# Varying a nanobody against a putative Se/S carrier protein

The target is a putative Se/S carrier protein-like domain-containing protein from Lactobacillaceae, and the sequence used may be one domain of it. Its binding site spans a helical patch, neighboring strands and nearby loops.

Target sequence: MHAEYGLVVFDSTHEAIKTETLAKNNHFHARLIGTPGKIVAGCGLSLRFEMDDTNQLKKLLDNNNVSYKGFYHALRDGIKSSYTVIK

Starting nanobody: AVQLQASGGGFVQPGGSLRLSCAASGFTFSSSIMGWFRQAPGKEREFVSYINGRSGNTYYEDSVKGRFTISRDNSKNTVYLQMNSLRAEDTATYYCAAYVFYSGVFYYDVETYWGQGTQVTVSS

Structure prediction before any mutation:
């Protein structure tokens, strides 16, 4: 089982919920998931998005002054999972 | 099946108080995130407040901060919104929502459920 996806991580549940709405209204294939336990964050909600959309989504959030903790590249390979900050 | 039943709305004069309730069933209430949203006619539904079941953390939209208090009673599977110092601008249909976590293949999935609304009208 393999998966590759992006995450926007938040310290605020309000920002996470707002961001899902913003992203969906702008036609991103994005939805809330539970924040992986390996990522230190202030809230338990993160926005899953498609890696190909990284630059466009970051631009959208920055243009709308969304307060997020960071963007992560997530990889799942069998039982192994890894999360790398996207600068 | 998930059910969210909001109640407690009504008519009140400015400066008055109301307490909304949202009874929940069909999911693990104690670990869920419960929230209140509102929608006035012709406007988008807007966030009011939430309470995290695990951490107990609460958050409020700025316009209600200091006037509204969210709380939960896990023994009754119920979330409340105490609304004090009500203003005409608080007039709206109020909806409770639940963000419920489920084990997924790669991560915990989150499903959002909405209750039916309860009307709050603040008018002199």
């Amino acid at each position: 089982m393999h998966a590759e996806y992006g995450l926007v991580v938040f310290d605020s549940t309000h920002e996470a919920i707002k961001t899902e709405t913003l992203a969906k209204n702008n036609h991103f294939h994005a939805r809330l998931i539970g924040t992986p336990g390996k990522i230190v964050a202030g809230c338990g909600l993160s926005l899953r998005f498609e890696m190909d959309d990284t630059n466009q989504l970051k631009k959208l959030l920055d243009n709308n002054n969304v307060s997020y903790k960071g963007f992560y590249h997530a990889l799942r390979d069998g039982i192994k999972s890894s999360y790398t900050v996207i600068k | 099946a998930v059910q969210l039943q909001a109640s407690g709305g009504g008519f009140v004069q400015p400066g008055g108080s109301l307490r909304l309730s949202c009874a929940a069933s069909g999911f693990t209430f104690s670990s869920s995130i419960m929230g209140w949203f509102r929608q006035a006619p012709g406007k988008e539904r807007e966030f009011v407040s939430y309470i995290n079941g695990r951490s107990g953390n609460t958050y409020y939209e700025d316009s209600v901060k200091g006037r509204f208090t969210i709380s939960r009673d896990n023994s009754k599977n119920t979330v409340y919104l105490q609304m004090n110092s009500l203003r005409a601008e608080d007039t709206a249909t109020y909806y409770c929502a639940a963000y419920v976590f489920y084990s997924g293949v790669f991560y915990y999935d989150v499903e959002t459920y909405w209750g039916q609304g309860t009307q709050v009208t603040v008018s002199s």

On the target, T13, H14 and I17 form the helical patch. The strands present hydrophobic L32, I33 and L45 along with positively charged R31, R48 and R76.

All structures and effects on binding described here come from computational prediction, not laboratory measurement. Each design is compared with the parent sequence, the best so far, from which it is made. Mutations are always in the nanobody, whose binding loops are CDR1, CDR2 and CDR3.

## F106W and Y108E

In CDR3, F106 lies against target M1, H2, A3 and R76, while Y108 forms a backbone-to-backbone hydrogen bond with target G34. With F106W and Y108E, the design ranks higher and becomes the parent sequence. Both positions keep their contacts, and nanobody N52 gains a hydrogen bond to the target C43 backbone. Either the larger ring or the negative charge, near an arginine-rich surface, could be responsible.

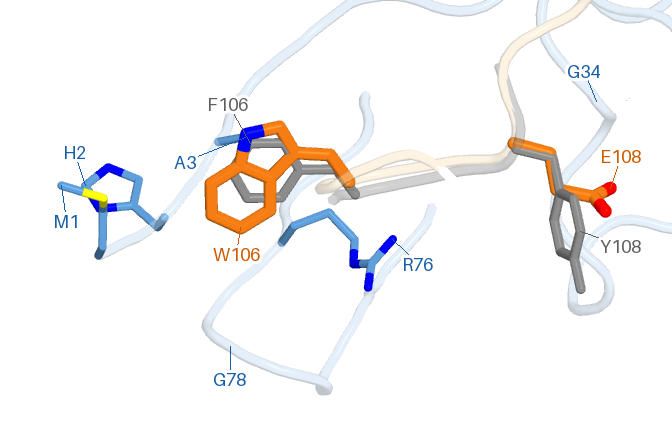
F106W and Y108E near target M1, A3, G34 and R76, with old side chains gray, new ones orange and target residues blue. Dashes in these pictures mark polar contacts in a single prediction; the discussion ignores those that don't recur across predictions.

## F101L

F101L replaces a CDR3 ring that rests on target G34 and L45. Computed binding goes down. Leucine only grazes target G34, and the hydrogen bond from nanobody N52 disappears. The smaller side chain probably cannot span this surface.

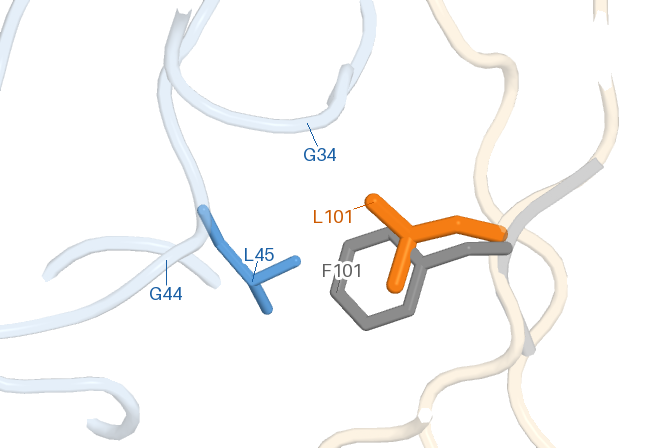
F101L beside target G34, G44 and L45.

## W106N and V110W

W106N changes the ring beside target M1, H2, A3 and R76, while V110W enlarges a CDR3 residue nestled against target L32, I33 and L45. The design ranks far lower and cannot be placed reliably on the target. Crowding at position 110 is plausible, though this design cannot separate the mutations.

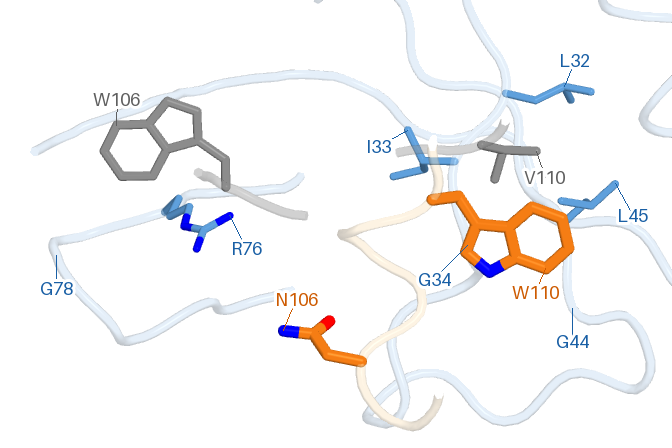
W106N and V110W with target L32, I33, L45 and R76.

## N52Y

N52Y removes the CDR2 amide that hydrogen-bonds to the target C43 backbone. It is predicted to diminish binding. Tyrosine merely brushes target G44, suggesting that its ring finds little useful surface on this loop.

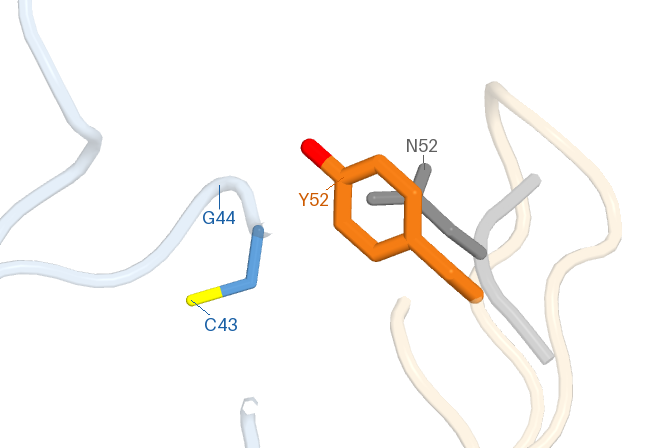
N52Y beside target C43 and G44.

## Y59S and V110M

Y59 in CDR2 covers target S12 and H14, and V110 meets target L32, I33 and L45. With Y59S and V110M, computed binding goes down sharply, and no dependable binding orientation emerges. The cause could be the lost ring, a poor fit of the longer methionine, or both.

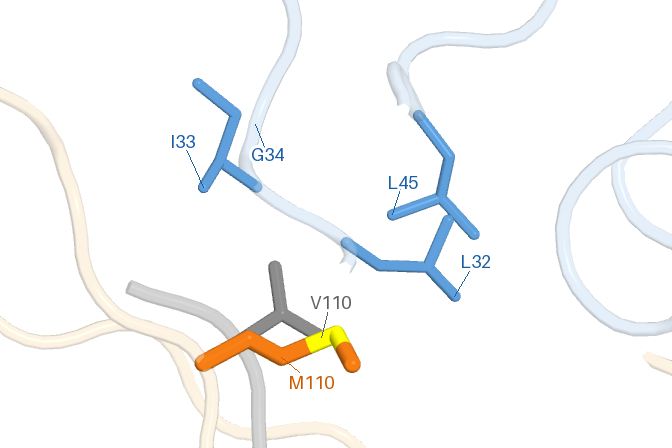
V110M among target L32, I33, G34 and L45.

## N52D

N52D swaps the amide bonded to the target C43 backbone for a similarly sized carboxylate. This design ranks higher and is carried forward. Aspartate loses that bond and makes only marginal contact with target G44, so the contacts do not explain the gain.

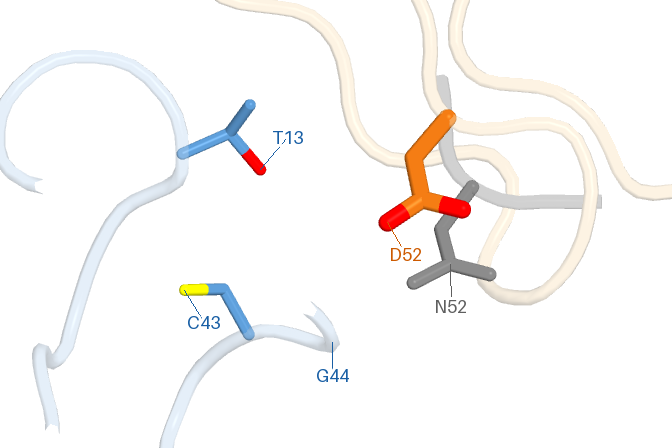
N52D near target T13, C43 and G44.

## D52S and Y99H

D52S alters the residue skimming target G44, and Y99H alters a CDR3 ring lying on target I17 and L32. Together they are predicted to diminish binding. Serine finds no lasting partner, while histidine meets target T13, I17 and L45 but leaves L32. A smaller, more polar ring may suit this hydrophobic patch less well, although losing aspartate could also matter.

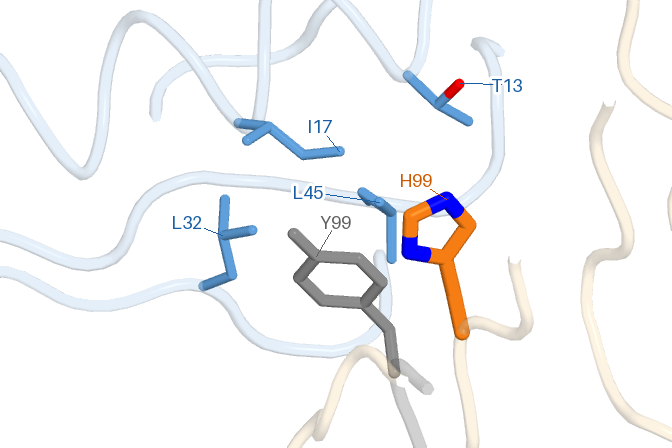
Y99H among target T13, I17, L32 and L45.

## W106Y and E108D

W106 contacts the target's N-terminus and R76, and E108 pairs with the target G34 backbone. The design carrying W106Y and E108D ranks much lower. The backbone bond survives, but tyrosine now lies against target R76, G78 and I79. The nanobody shifts, and its F101 leaves target G34. Neither mutation can be blamed individually.

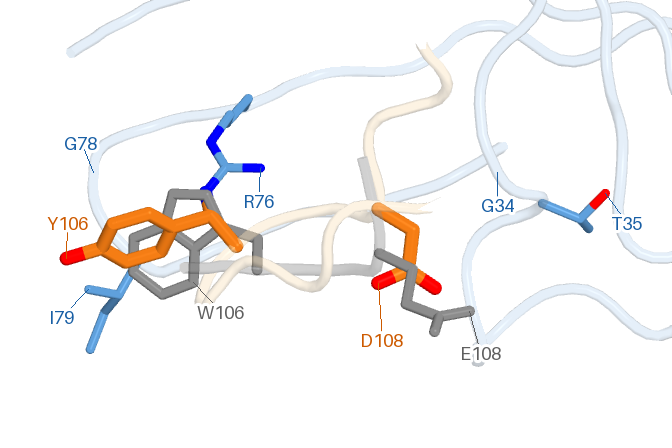
W106Y and E108D near target G34, R76 and I79, with the parent overlaid on the new pose.

## Y50K and Y107R

Y50K replaces a CDR2 ring covering target T13, H14 and I17. Y107R replaces a CDR3 ring that contacts target Y5 and I33 and hydrogen-bonds to target R31 and R48. Computed binding drops steeply. Lysine hydrogen-bonds to target T13, but arginine only skims target G34. Repulsion from the target's arginines may contribute.

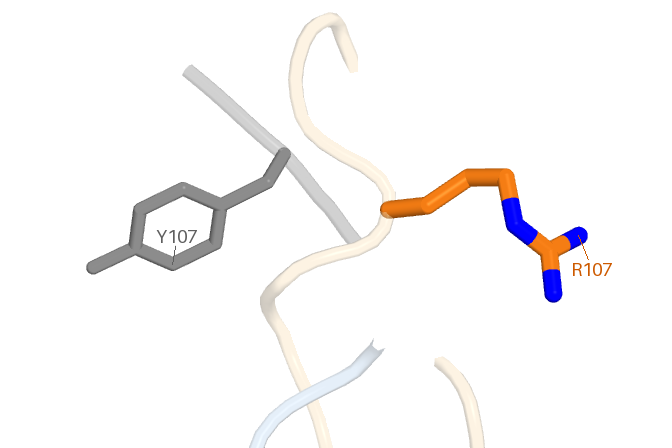
Y107R with the parent overlaid on the new pose and no target residue near enough to draw.

## D52K

D52K reverses the charge of the residue grazing target G44. Computed binding is essentially unchanged, so the parent sequence keeps aspartate. Lysine hydrogen-bonds to target T13, while other contacts rearrange. Since opposite charges fare alike, charge alone seems not to govern this position.

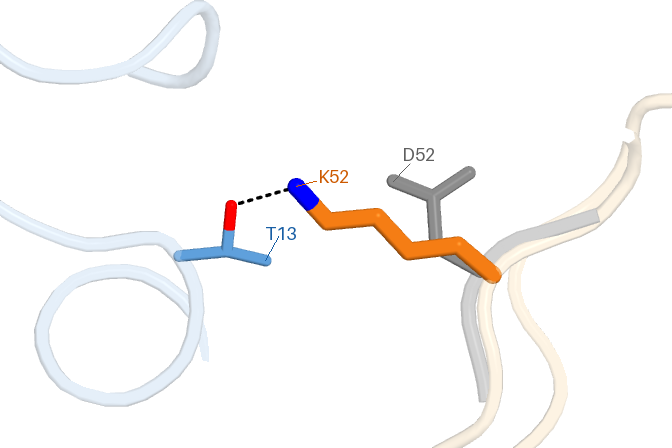
D52K beside target T13, with the parent overlaid on the new pose.

## W106E and V110W

W106E puts an acid in place of the ring by the target's N-terminus and R76, and V110W adds bulk against target L32, I33 and L45. The pair is predicted to diminish binding greatly, leaving the nanobody's placement uncertain. Every design that enlarges V110 has behaved this way, which suggests limited room there.

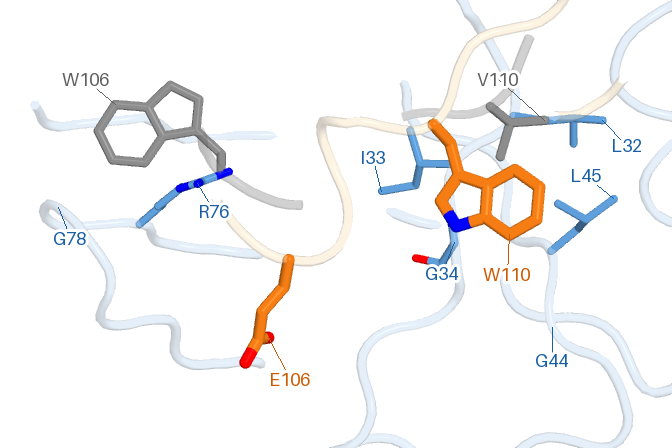
W106E and V110W with target L32, I33, L45 and R76.

## Y107D

Y107D alone removes the tyrosine held among target Y5, R31, I33 and R48. The design ranks far lower. Aspartate still touches target I33, hydrogen-bonds to target Y5 and Y83, and forms a salt bridge with target R76. These polar contacts apparently cannot replace the ring's fit.

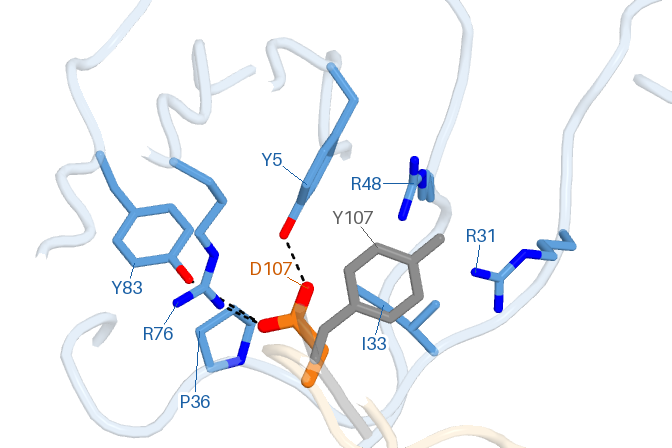
Y107D amid target Y5, R31, I33, R48, R76 and Y83.

## W106E

W106E, now on its own, replaces the ring against target M1, H2, A3 and R76. Computed binding goes up, giving a new parent sequence. Glutamate touches target S81 and hydrogen-bonds to target Y83. The nanobody also shifts, bringing its framework residues F37 and F47 onto target I17, and this seating may explain the gain. The comparison points to V110W as the damaging mutation in the earlier W106E pair.

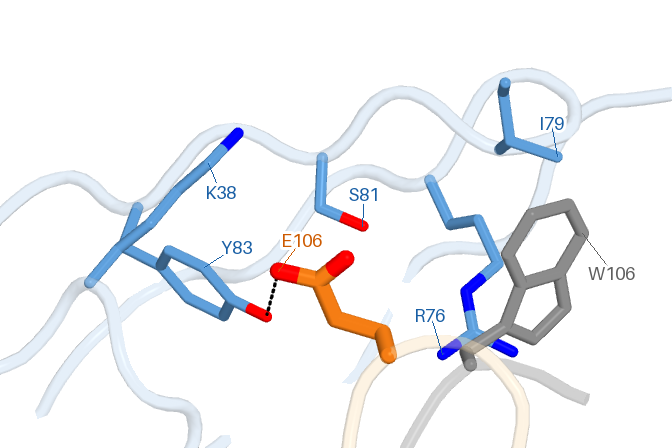
W106E near target R76, S81 and Y83, with the parent overlaid on the new pose.

## Y50S and Y59D

Y50 covers target T13, H14 and I17, while Y59 now leans on and hydrogen-bonds to target H14. Shrinking them through Y50S and Y59D is predicted to boost binding, and both mutations are kept.

Serine touches target T13, and aspartate hydrogen-bonds to target S12 and the backbone of T13 and H14. It probably caps the helix start, where exposed backbone NH groups welcome a carboxylate. The pose shifts too: nanobody N57 bonds to the target G42 backbone, and nanobody F101 regains target G34. The credit belongs to the pair.

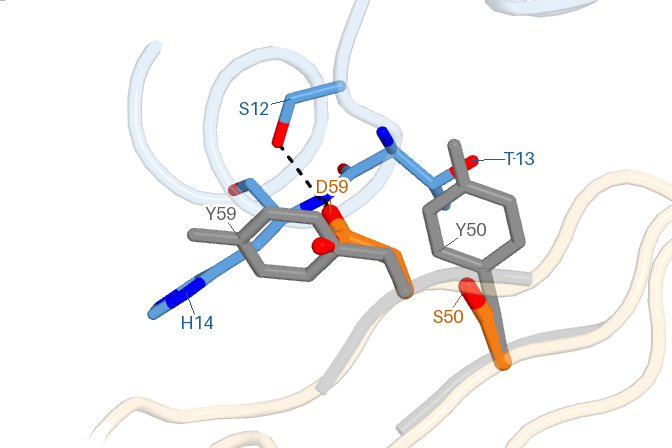
Y50S and Y59D beside target S12, T13 and H14, with the parent overlaid on the new pose.

## D59Y and Y107H

D59Y restores tyrosine where aspartate bonds to the target's helix start, and Y107H shrinks the ring among target Y5, R31, I33 and R48. The design ranks lower. Tyrosine touches target S12 and T13 without hydrogen bonding, while histidine stays on target Y5 and I33 and bonds to R48. Losing the proposed cap is a plausible cost.

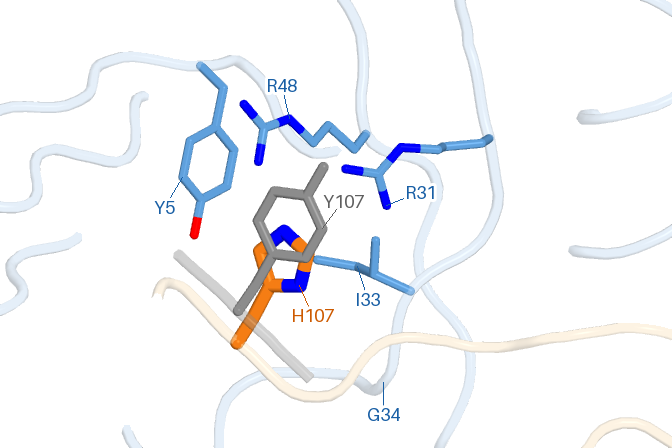
Y107H among target Y5, R31, I33, G34 and R48.

## N57T and D109E

N57 in CDR2 bonds to the target G42 backbone, and D109 in CDR3 forms a salt bridge with target R31. With N57T and D109E the design ranks about level, and the parent sequence stands. Both interactions fade to glancing contacts, suggesting that neither is essential.

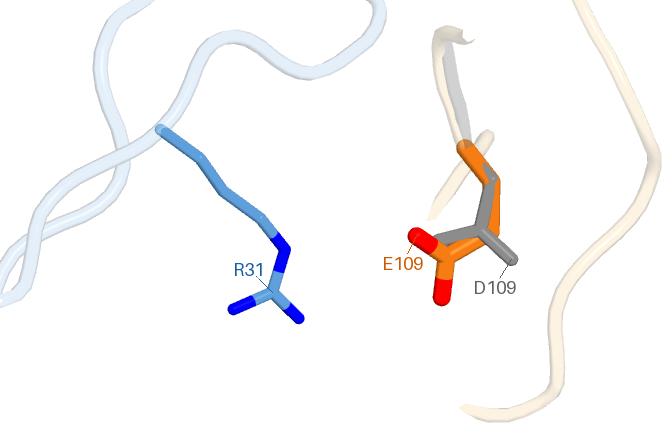
D109E beside target R31.

## N57S and Y107H

N57S shortens the residue bonded to target G42, while Y107H again changes the ring among target Y5, R31, I33 and R48. Computed binding holds steady, and neither mutation is adopted. Serine scarcely reaches target G42. Histidine retains most of the ring's contacts and hydrogen-bonds to target R48, which also gains a salt bridge from nanobody E106. Histidine thus seems tolerated, implicating D59Y in the earlier decline.

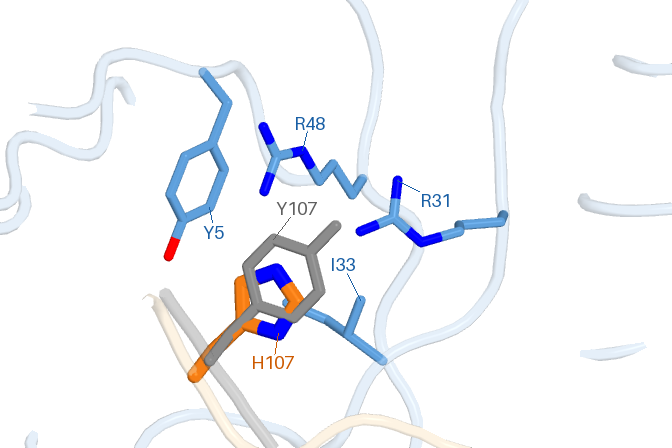
Y107H with target Y5, R31, I33 and R48.

## D52N and E108A

D52N restores the amide near target G44, and E108A trims the residue paired with the target G34 backbone. Computed binding goes down. Alanine keeps the backbone bond and asparagine regains target C43, but nanobody N57, Y99 and V105 lose contacts. The decline agrees with the earlier preference for D52 over N52, leaving alanine's share unknown.

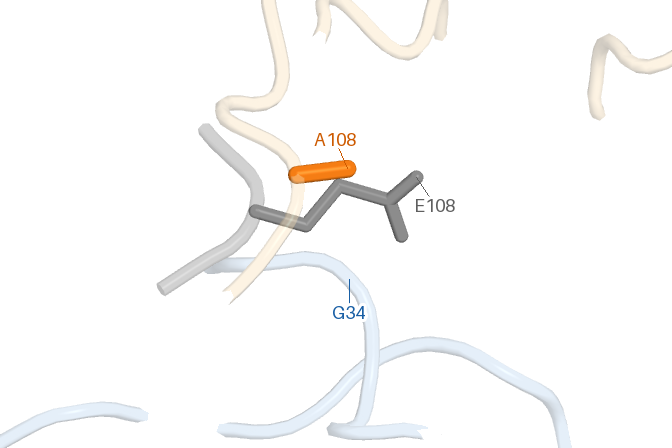
E108A beside target G34.

## S50W and Y99T

S50W enlarges the residue touching target T13, and Y99T removes the ring spanning target I17, L32 and L45. This design ranks far lower. Tryptophan covers target T13, H14 and I17, threonine reaches only target L45, and nanobody F37 and F47 leave target I17. Lost hydrophobic coverage and a displaced framework may both contribute.

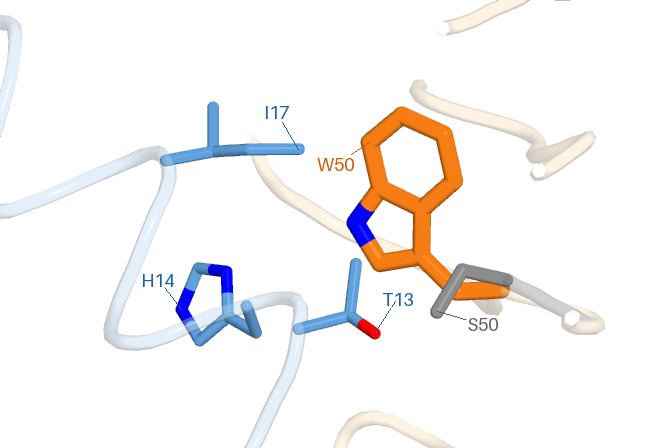
S50W against target T13, H14 and I17.

## What this target wants from a binder

The best design overall is the one that introduces Y50S and Y59D. It also carries N52D, F106E and Y108E relative to the start, ranks far above that sequence, and has a confidently predicted interface.

Final nanobody: AVQLQASGGGFVQPGGSLRLSCAASGFTFSSSIMGWFRQAPGKEREFVSSIDGRSGNTDYEDSVKGRFTISRDNSKNTVYLQMNSLRAEDTATYYCAAYVFYSGVEYEDVETYWGQGTQVTVSS

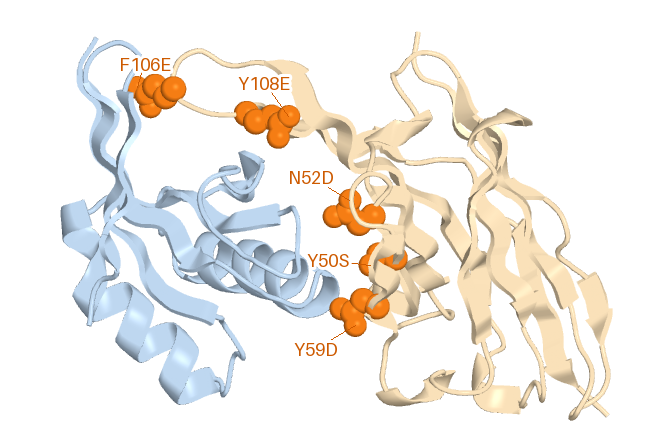
The final complex, with the target pale blue, the nanobody pale orange and side chains that differ from the start as orange spheres.

The predictions favor a CDR3 that covers the target's strands with aromatic rings at 99, 101 and 107 and a compact valine at 110. Single mutations support the rings at 101 and 107, whereas the case for Y99 rests on paired mutations. Histidine appears acceptable at 107. Position 108 binds target G34 through its backbone with every side chain tried, and glutamate is favored over tryptophan at 106.

At the target's helix, the predictions favor a small S50 together with D59, which accepts backbone hydrogen bonds, while nanobody F37 and F47 cover target I17. Aspartate and lysine fare similarly at nanobody position 52, and positions 57 and 109 appear to tolerate conservative changes.

The predictions disfavor extra bulk at 110, leucine at 101, tyrosine at 52 and a charged replacement for the ring at 107. In these models, added hydrogen bonds and salt bridges do not make up for losing that well-seated ring.